# Designing a minibinder for a YdhG-like protein

The target was a bacterial YdhG-like domain-containing protein.

Target sequence: MDSEIKTYNQQQEAGYKSICDLLSREIDRNLPEAEGKIWHSHPVWFLDGNPTVGYSKQKPGIRLMFWSGADFAEPGLNVIGKKFKDASIFYTDAAEVNTADLHRWLEKARDIQWDYKNLVKRKGRLERLK

Starting binder: MKSEREEIVEAAYELHKRFFKEYKTPEEQLDFVNNSPSIQISFSLALSLLEISAKELEEDVKKFDEYIEELKKEVEEKLK

Predicted starting complex, target first:
């Protein structure tokens, strides 16, 4: 696990730290080929330079977001992006994290990708990568 | 004459402003600001491919992040 991500998790309140630690461990275990780093103040994992999955502390709780999750056909990712293909879920307790769902979502994230790395260069046009 | 750096900076602000204006309520605007890290990440990646200093990249990224944070605070005030 990236040391900056460990630091991010350690800075969270105890309940939220438990969620972040669980998410980062499961992401690292299920996507060992991904590069995880802090990007714009929160943890993001990249596959071939493309942002894929990440989490951040927000007012409702810890938000887990998949950049291409709107195409996973996964109702558990119940916060759907309006302009992009992102989908998210919020956690307030580590017991809420269903690791079987998370494993399945991470597998889908490997194969379903929109090209976010070129979004600004394409002036907001989001194109399918895989 | 605009440099490639200036063009990328302007494109990122223009894109974010355009999408932000498409929302009509403070609730929708807050959702966009909290759920649009994709523009920030793409902006940083585009700058990282240029022949600019690390300091210049950090300044541009910091200013954009600060702009977004101020916009978030403004929307949050409307929801109180």
């Amino acid at each position: 696990m990236d040391s900056e991500i460990k630091t991010y998790n350690q800075q969270q309140e105890a309940g939220y730290k438990s969620i972040c630690d669980l998410l980062s461990r499961e992401i690292d275990r299920n996507l060992p080929e991904a590069e995880g780093k802090i990007w714009h103040s929160h943890p993001v994992w990249f596959l071939d330079g493309n942002p894929t999955v990440g989490y951040s502390k927000q007012k409702p709780g810890i938000r887990l977001m998949f950049w291409s999750g709107a195409d996973f056909a996964e109702p558990g990712l119940n916060v759907i992006g309006k302009k992009f293909k992102d989908a998210s879920i919020f956690y307030t307790d580590a017991a809420e994290v269903n690791t079987a769902d998370l494993h399945r979502w991470l597998e889908k994230a490997r194969d379903i990708q929109w090209d976010y790395k070129n979004l600004v260069k394409r002036k907001g046009r989001l194109e399918r990568l895989k | 004459m605009k440099s490639e750096r200036e063009e990328i900076v302007e494109a990122a602000y223009e894109l974010h402003k355009r999408f932000f204006k498409e929302y009509k309520t403070p609730e929708e605007q807050l959702d966009f600001v909290n759920n649009s890290p994709s523009i920030q990440i793409s902006f940083s990646l585009a700058l990282s491919l240029l022949e600019i200093s690390a300091k210049e990249l950090e300044e541009d990224v910091k200013k954009f992040d600060e702009y977004i944070e101020e916009l978030k605070k403004e929307v949050e005030e409307k929801l109180k």

Every structure and outcome here was computed rather than measured, so the effects are plausible but untested predictions.

## F19N+I41S+L45F

Let's begin with three hydrophobic binder residues. F19 lay against the target's F84, I41 against its W39, V44, F46, P51 and W67, and L45 against its W39 and K117. This mutant versus the current lead, our starting design: a large predicted advantage to the lead. No reliable pose emerged, perhaps because serine could not fill I41's hydrophobic site.

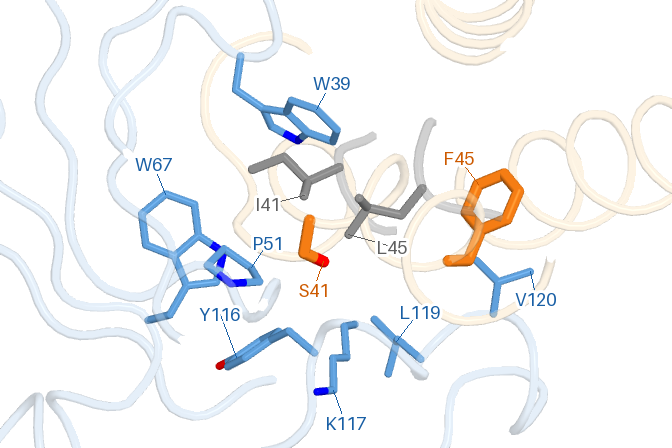
I41S and L45F near target W39, P51 and W67, with old side chains gray, new ones orange and target residues blue. Each close-up shows one of several predicted models, with close polar atoms joined by dashes; a bond that most other predictions lack is treated as absent in the text.

## S38G+Q40L+S42K

On the binder's second helix, S38 hydrogen-bonded to target W67, Q40 to target H40 through a backbone bond, and S42 to the target backbone at K117, L119 and V120. With these replacements, the binder was predicted to bind far worse. Its placement became uncertain; lysine may have been too long for serine's snug site.

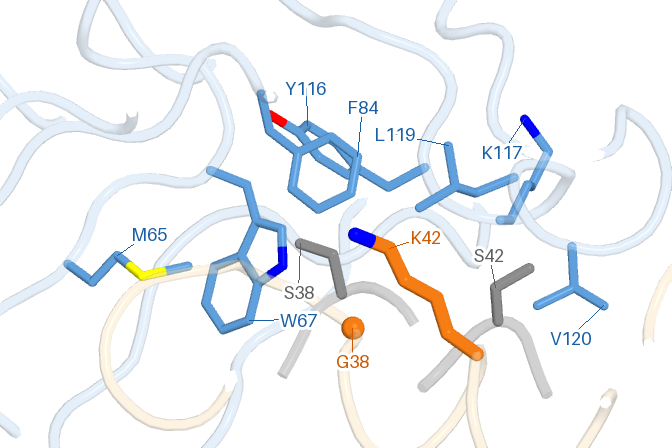
S42K and S38G, overlaid on the earlier pose, near target W67, K117 and V120.

## A11S+S38G+S42I

Here those same serines changed alongside A11, which grazed target V120. The combination was a large predicted loss for binding, with no dependable pose. Neither glycine nor isoleucine has a hydroxyl, which may have cost hydrogen bonds.

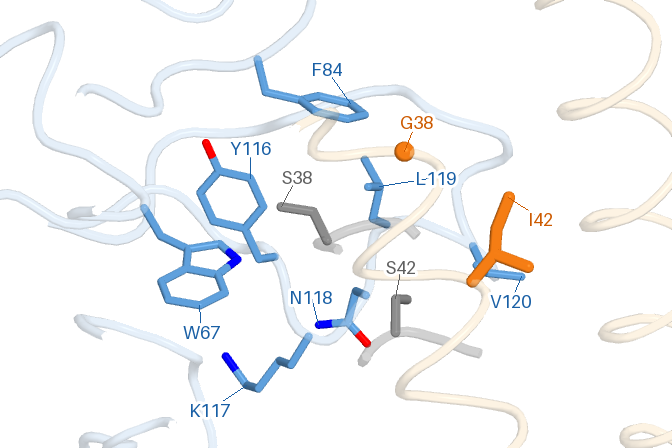
S42I and S38G, overlaid on the earlier pose, beside target W67 and L119.

## E22P+Y23Q+N34D

The binder's E22 formed a salt bridge with target K83, Y23 rested on target K82, and N34 brushed target Q58. The prediction strongly favored the current lead. The mutant could not be placed reliably, possibly because proline removed the charge pair and strained the first helix.

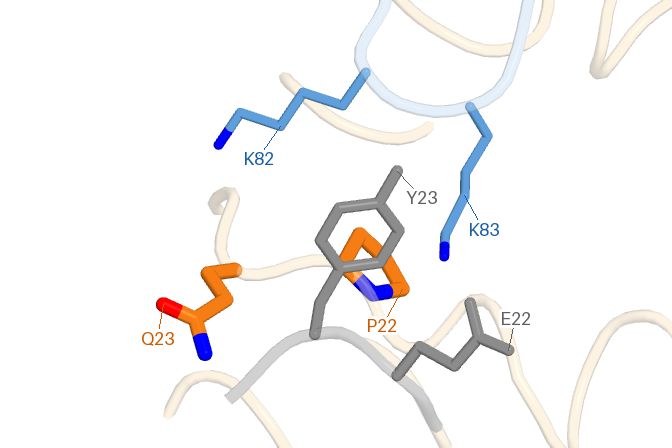
Y23Q and E22P, overlaid on the earlier pose, by target K82 and K83.

## A12S

In the first helix, A12 sat against target V120. With serine there, the binder was expected to bind about equally well, and the lead stayed. The contact survived, suggesting that either small side chain fitted.

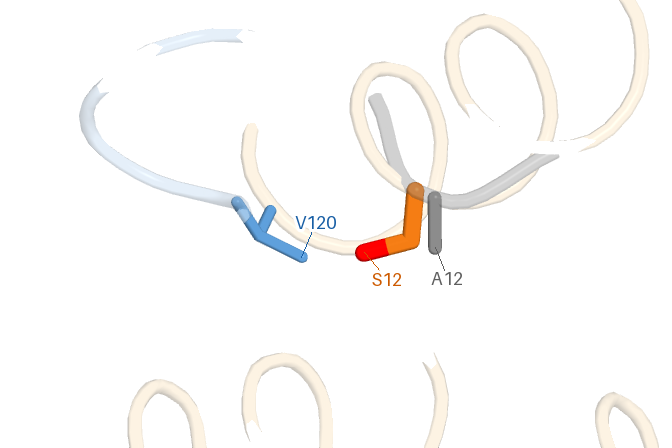
A12S beside target V120.

## N35L

The binder's N35 lay against target R63 and hydrogen-bonded to it. N35L was a predicted loss for binding. Leucine only skimmed the target's Q58, R63 and M65. Binder D31 gained a salt bridge to R63, but S38 and I39 lost contact with target F84, and Q40 lost its backbone hydrogen bond. The polar amide had probably helped seat this helix.

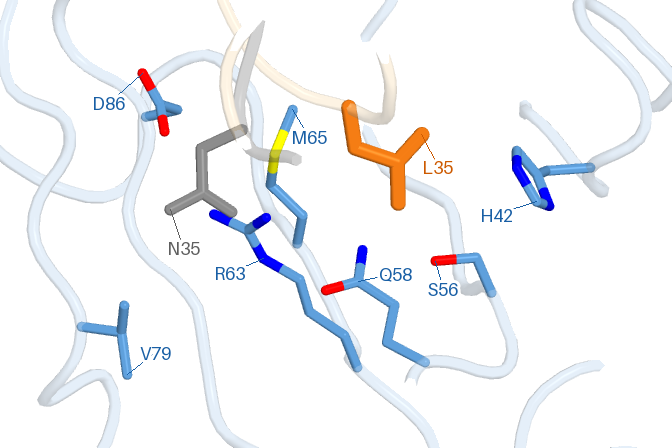
N35L among target Q58, R63 and M65.

## E28V+F43L+A46G

Binder E28 paired with target K82, while F43 grazed target V120 and A46 touched target K121. Mutant versus current lead: a wide computed advantage to the lead. No convincing complex formed. Losing a salt bridge and putting flexible glycine into a helix could both have contributed.

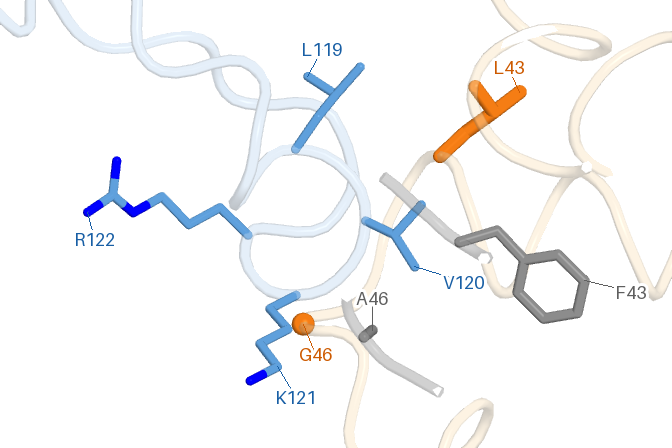
A46G and F43L, overlaid on the earlier pose, near target V120 and K121.

## L15P+F43L+E76F

L15 nestled against the target's V120, K123 and G124, F43 was peripheral, and E76 had no lasting target contact. Given these replacements, the binder was expected to bind much more weakly. The pose was unresolved, and a proline in the middle of the first helix was my main suspect.

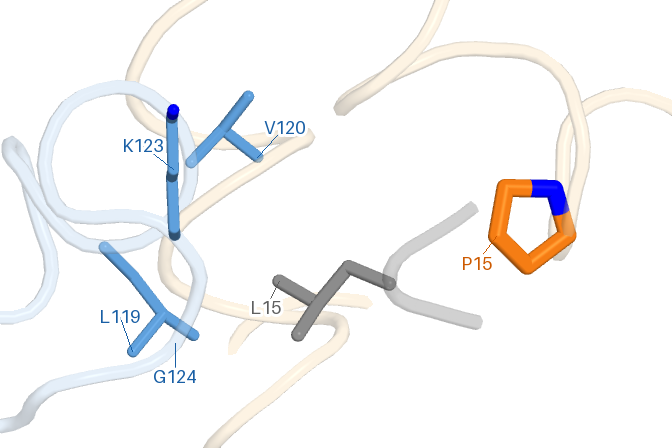
L15P, overlaid on the earlier pose, near target V120, K123 and G124.

## L15Y+S38D+S44P

This time L15 changed with S38, the partner of target W67, and S44, which touched target W39 and hydrogen-bonded to target H40. The set was a heavy modelled loss for binding, leaving no trustworthy pose. Aspartate among aromatic rings, or proline in the central helix, might explain it.

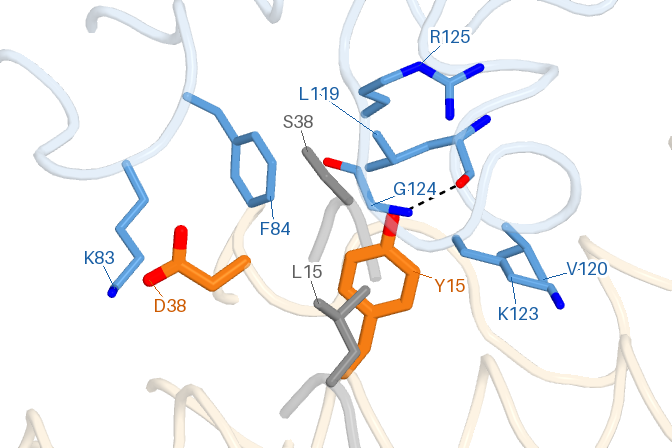
L15Y and S38D near target F84, L119 and V120.

## L15H+S42Y+L45M

The binder's L15, S42 and L45 all met the target stretch from K117 to G124. The predicted advantage went to the current lead, by a long way. The mutant found no clear placement. Like lysine and isoleucine, tyrosine may have crowded position 42, though none was tried alone.

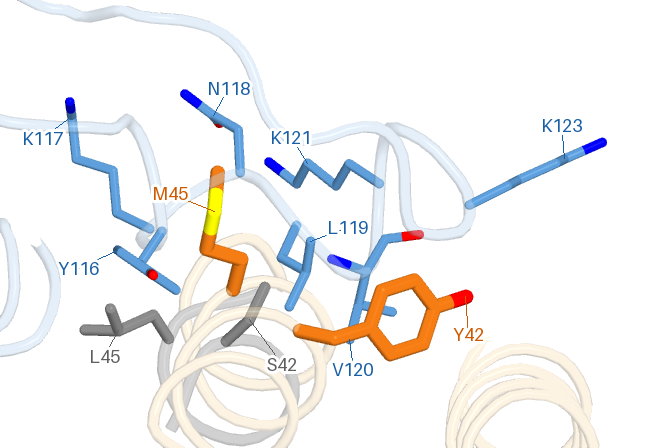
S42Y and L45M, overlaid on the earlier pose, by target K117, L119 and V120.

## P37T+I39Y+L45S

P37 lightly touched the target's H42, M65 and W67, I39 leaned on its F84, and L45 covered its W39 and K117. With these changes, predicted binding was worse. The pose was uncertain, but serine would presumably have left W39 less covered.

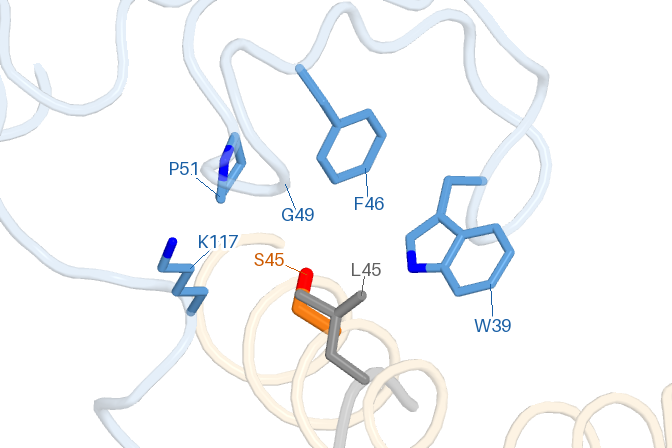
L45S near target W39 and K117.

## A12F+R18E+N35Y

Binder A12 contacted target V120, R18 hydrogen-bonded to the target's K123 backbone, and N35 bonded to its R63. Together, the replacements were a predicted loss for binding, without a credible pose. Glutamate cannot donate arginine's hydrogen bond, and either new ring may have been too bulky.

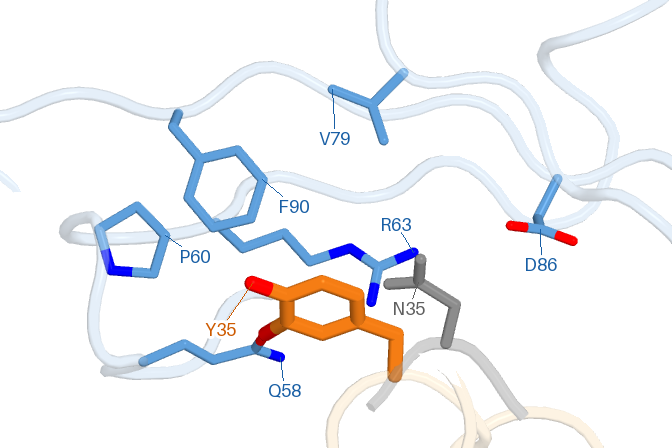
N35Y near target Q58, R63 and D86.

## A11W+L15F+Q40H

The binder's A11 and L15 faced target V120, and its Q40 lay against target H40. Mutant versus current lead: a large modelled advantage to the lead. No pose was well supported. Two neighboring rings may have overfilled the space by V120.

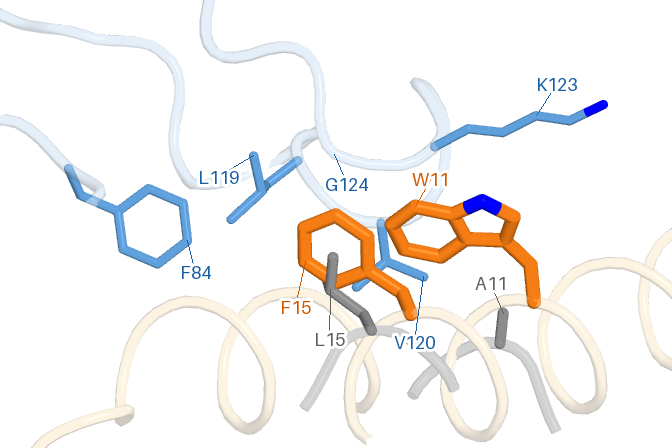
L15F and A11W near target V120, K123 and G124.

## D31E+L45T+E76P

D31 just reached target K82, L45 lay on target W39 and K117, and E76 made no stable contact. So altered, the binder was predicted to bind far worse, and its position was unclear. Threonine's shorter reach or a proline in the third helix could have been responsible.

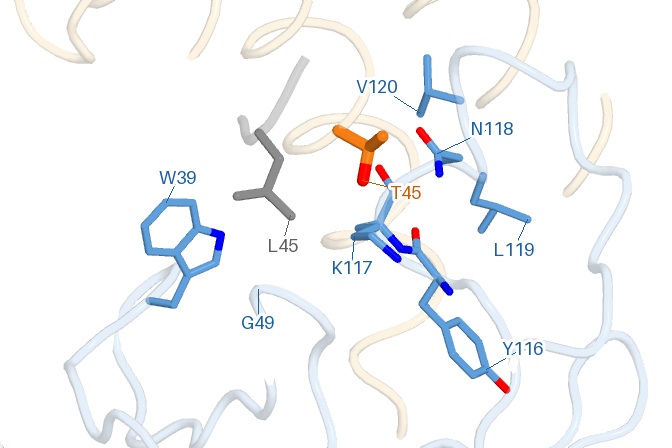
L45T, overlaid on the earlier pose, near target W39 and K117.

## L49E

On the second helix, L49 made only glancing contact with target K121. L49E was a large predicted gain for binding, and it became the current lead. Glutamate formed a salt bridge with K121, and binder N35 gained a backbone hydrogen bond with target R63. Giving that lysine an oppositely charged partner was the likely reason.

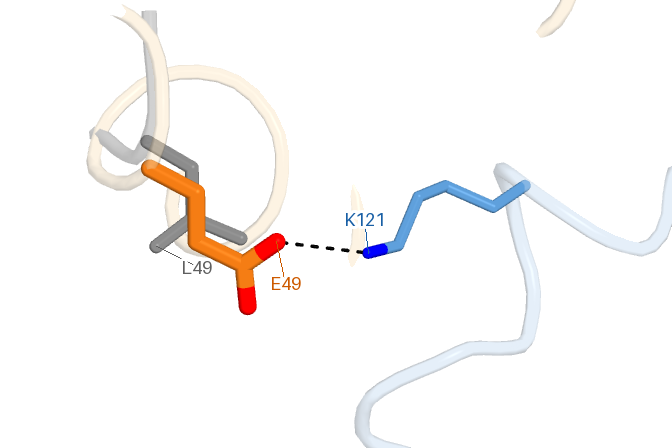
L49E beside target K121.

## P37I+S38T+E58K

In the new lead, P37 rested on target M65 and W67. S38 hydrogen-bonded to W67 and touched target F84 and Y116, while E58 had no persistent contact. The predicted advantage went to the mutant, and all three replacements were carried forward.

I37 now met target H42. T38 kept the hydrogen bond and added packing against W67, while K58 still made no steady contact. Binder L15 gained target L119, although N35 lost some contacts with target R63. Fuller hydrophobic packing probably helped, but we cannot credit any single replacement.

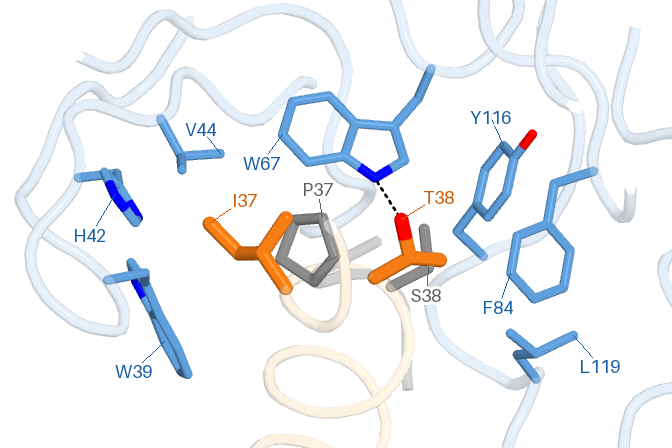
S38T and P37I near target H42, W67, F84 and Y116.

## L15F+L45F+V61A

L15 now touched the target's L119, K123 and G124, L45 its W39 and K117, and V61 just brushed its H40. With these replacements, the binder was expected to bind worse than the current lead.

F15 reached target F84 but left K123, F45 lost W39, and A61 lost its slight contact. The binder's Q40 and S44 also gave up hydrogen bonds to target H40, and its I41 lost target V44. The larger rings may have nudged the central helix out of place.

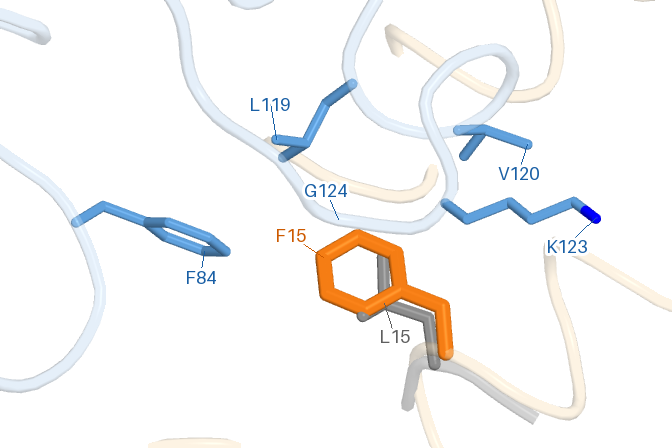
L15F near target F84, L119 and G124.

## Y23L+T38I+E74K

Y23, in a binder loop, lay on target K83. T38 hydrogen-bonded to target W67 and touched F84 and Y116, and E74 had no regular target partner. This set was a predicted gain for binding and became the current lead.

L23 contacted both target K82 and K83, while K74 remained without a partner. I38 gave up the hydrogen bond but spread across the target's M65, W67, F84, D86 and Y116. Binder F32 also reached K83, and N34 gained a backbone hydrogen bond with target Q58. The hydroxyl at 38 was apparently dispensable, with broader packing perhaps compensating, though the replacements were not separated.

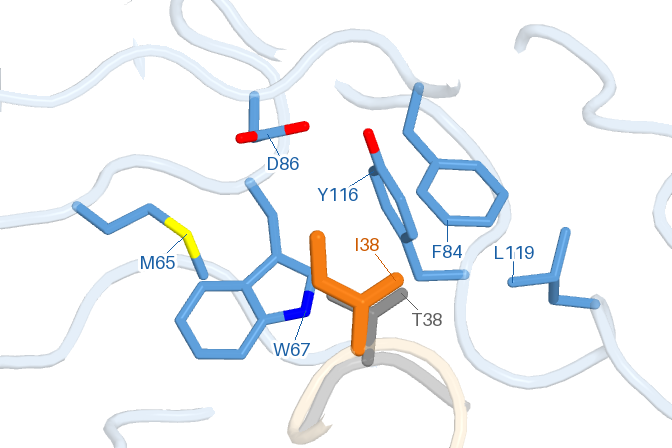
T38I among target M65, W67, F84 and Y116.

## E28D

The binder's E28 both lay against target K82 and formed a salt bridge with it. E28D versus the current lead: roughly a tie in predicted binding, so glutamate stayed. The shorter aspartate kept the packing but lost the bridge, suggesting that this charge pair contributed little.

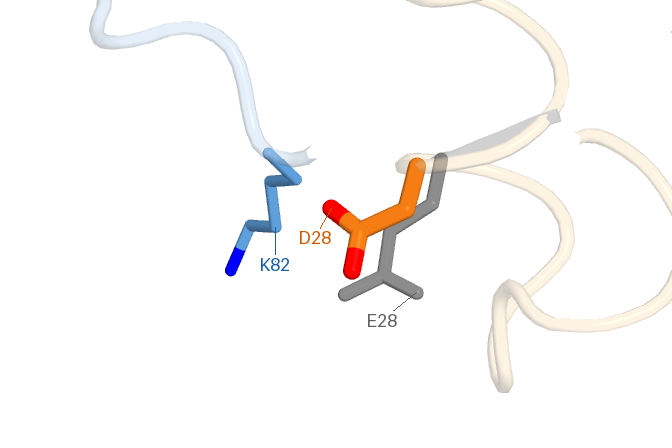
E28D beside target K82.

## What this target wants from a binder

The best design carried Y23L+P37I+S38I+L49E+E58K+E74K. It had a confidently modelled interface and was predicted to bind far better than the start.

Final binder: MKSEREEIVEAAYELHKRFFKELKTPEEQLDFVNNSIIIQISFSLALSELEISAKELKEDVKKFDEYIEELKKKVEEKLK

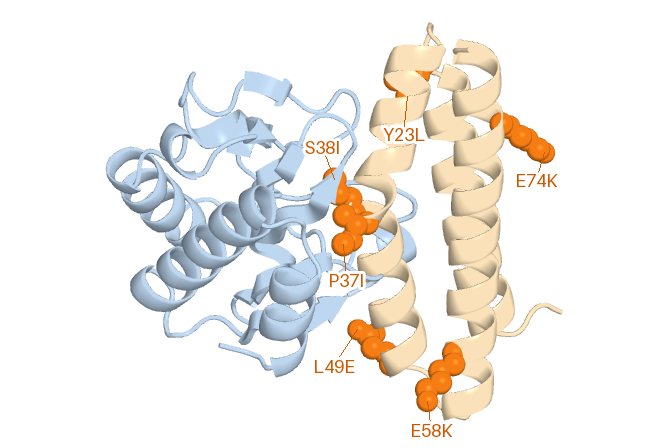
The whole final complex, with the target pale blue, the binder pale orange and side chains differing from the start as orange spheres.

The predictions favored a second helix that matched the target's hydrophobic surface. That meant binder I41 against target W39, V44, F46 and P51, L45 over target W39, I39 on target F84, and isoleucines at 37 and 38 by target W67. Binder L15, F19 and L23 extended this packing. Much of that evidence came from combined replacements, so individual contributions remained uncertain.

Around that core, the predictions favored polar partners. The clearest was glutamate at binder position 49, facing target K121. Asparagine at 35 did better than leucine near target R63. The best design also kept a small serine at 42, bonded to the target backbone, and Q40, S44 and D65 bonded to target H40. Position 12 accepted alanine or serine, and position 28 either acid.

Finally, the predictions argued against sets that put proline or glycine into helices, enlarged S42, shrank I41 or L45, or placed aromatic rings at 15 and 45.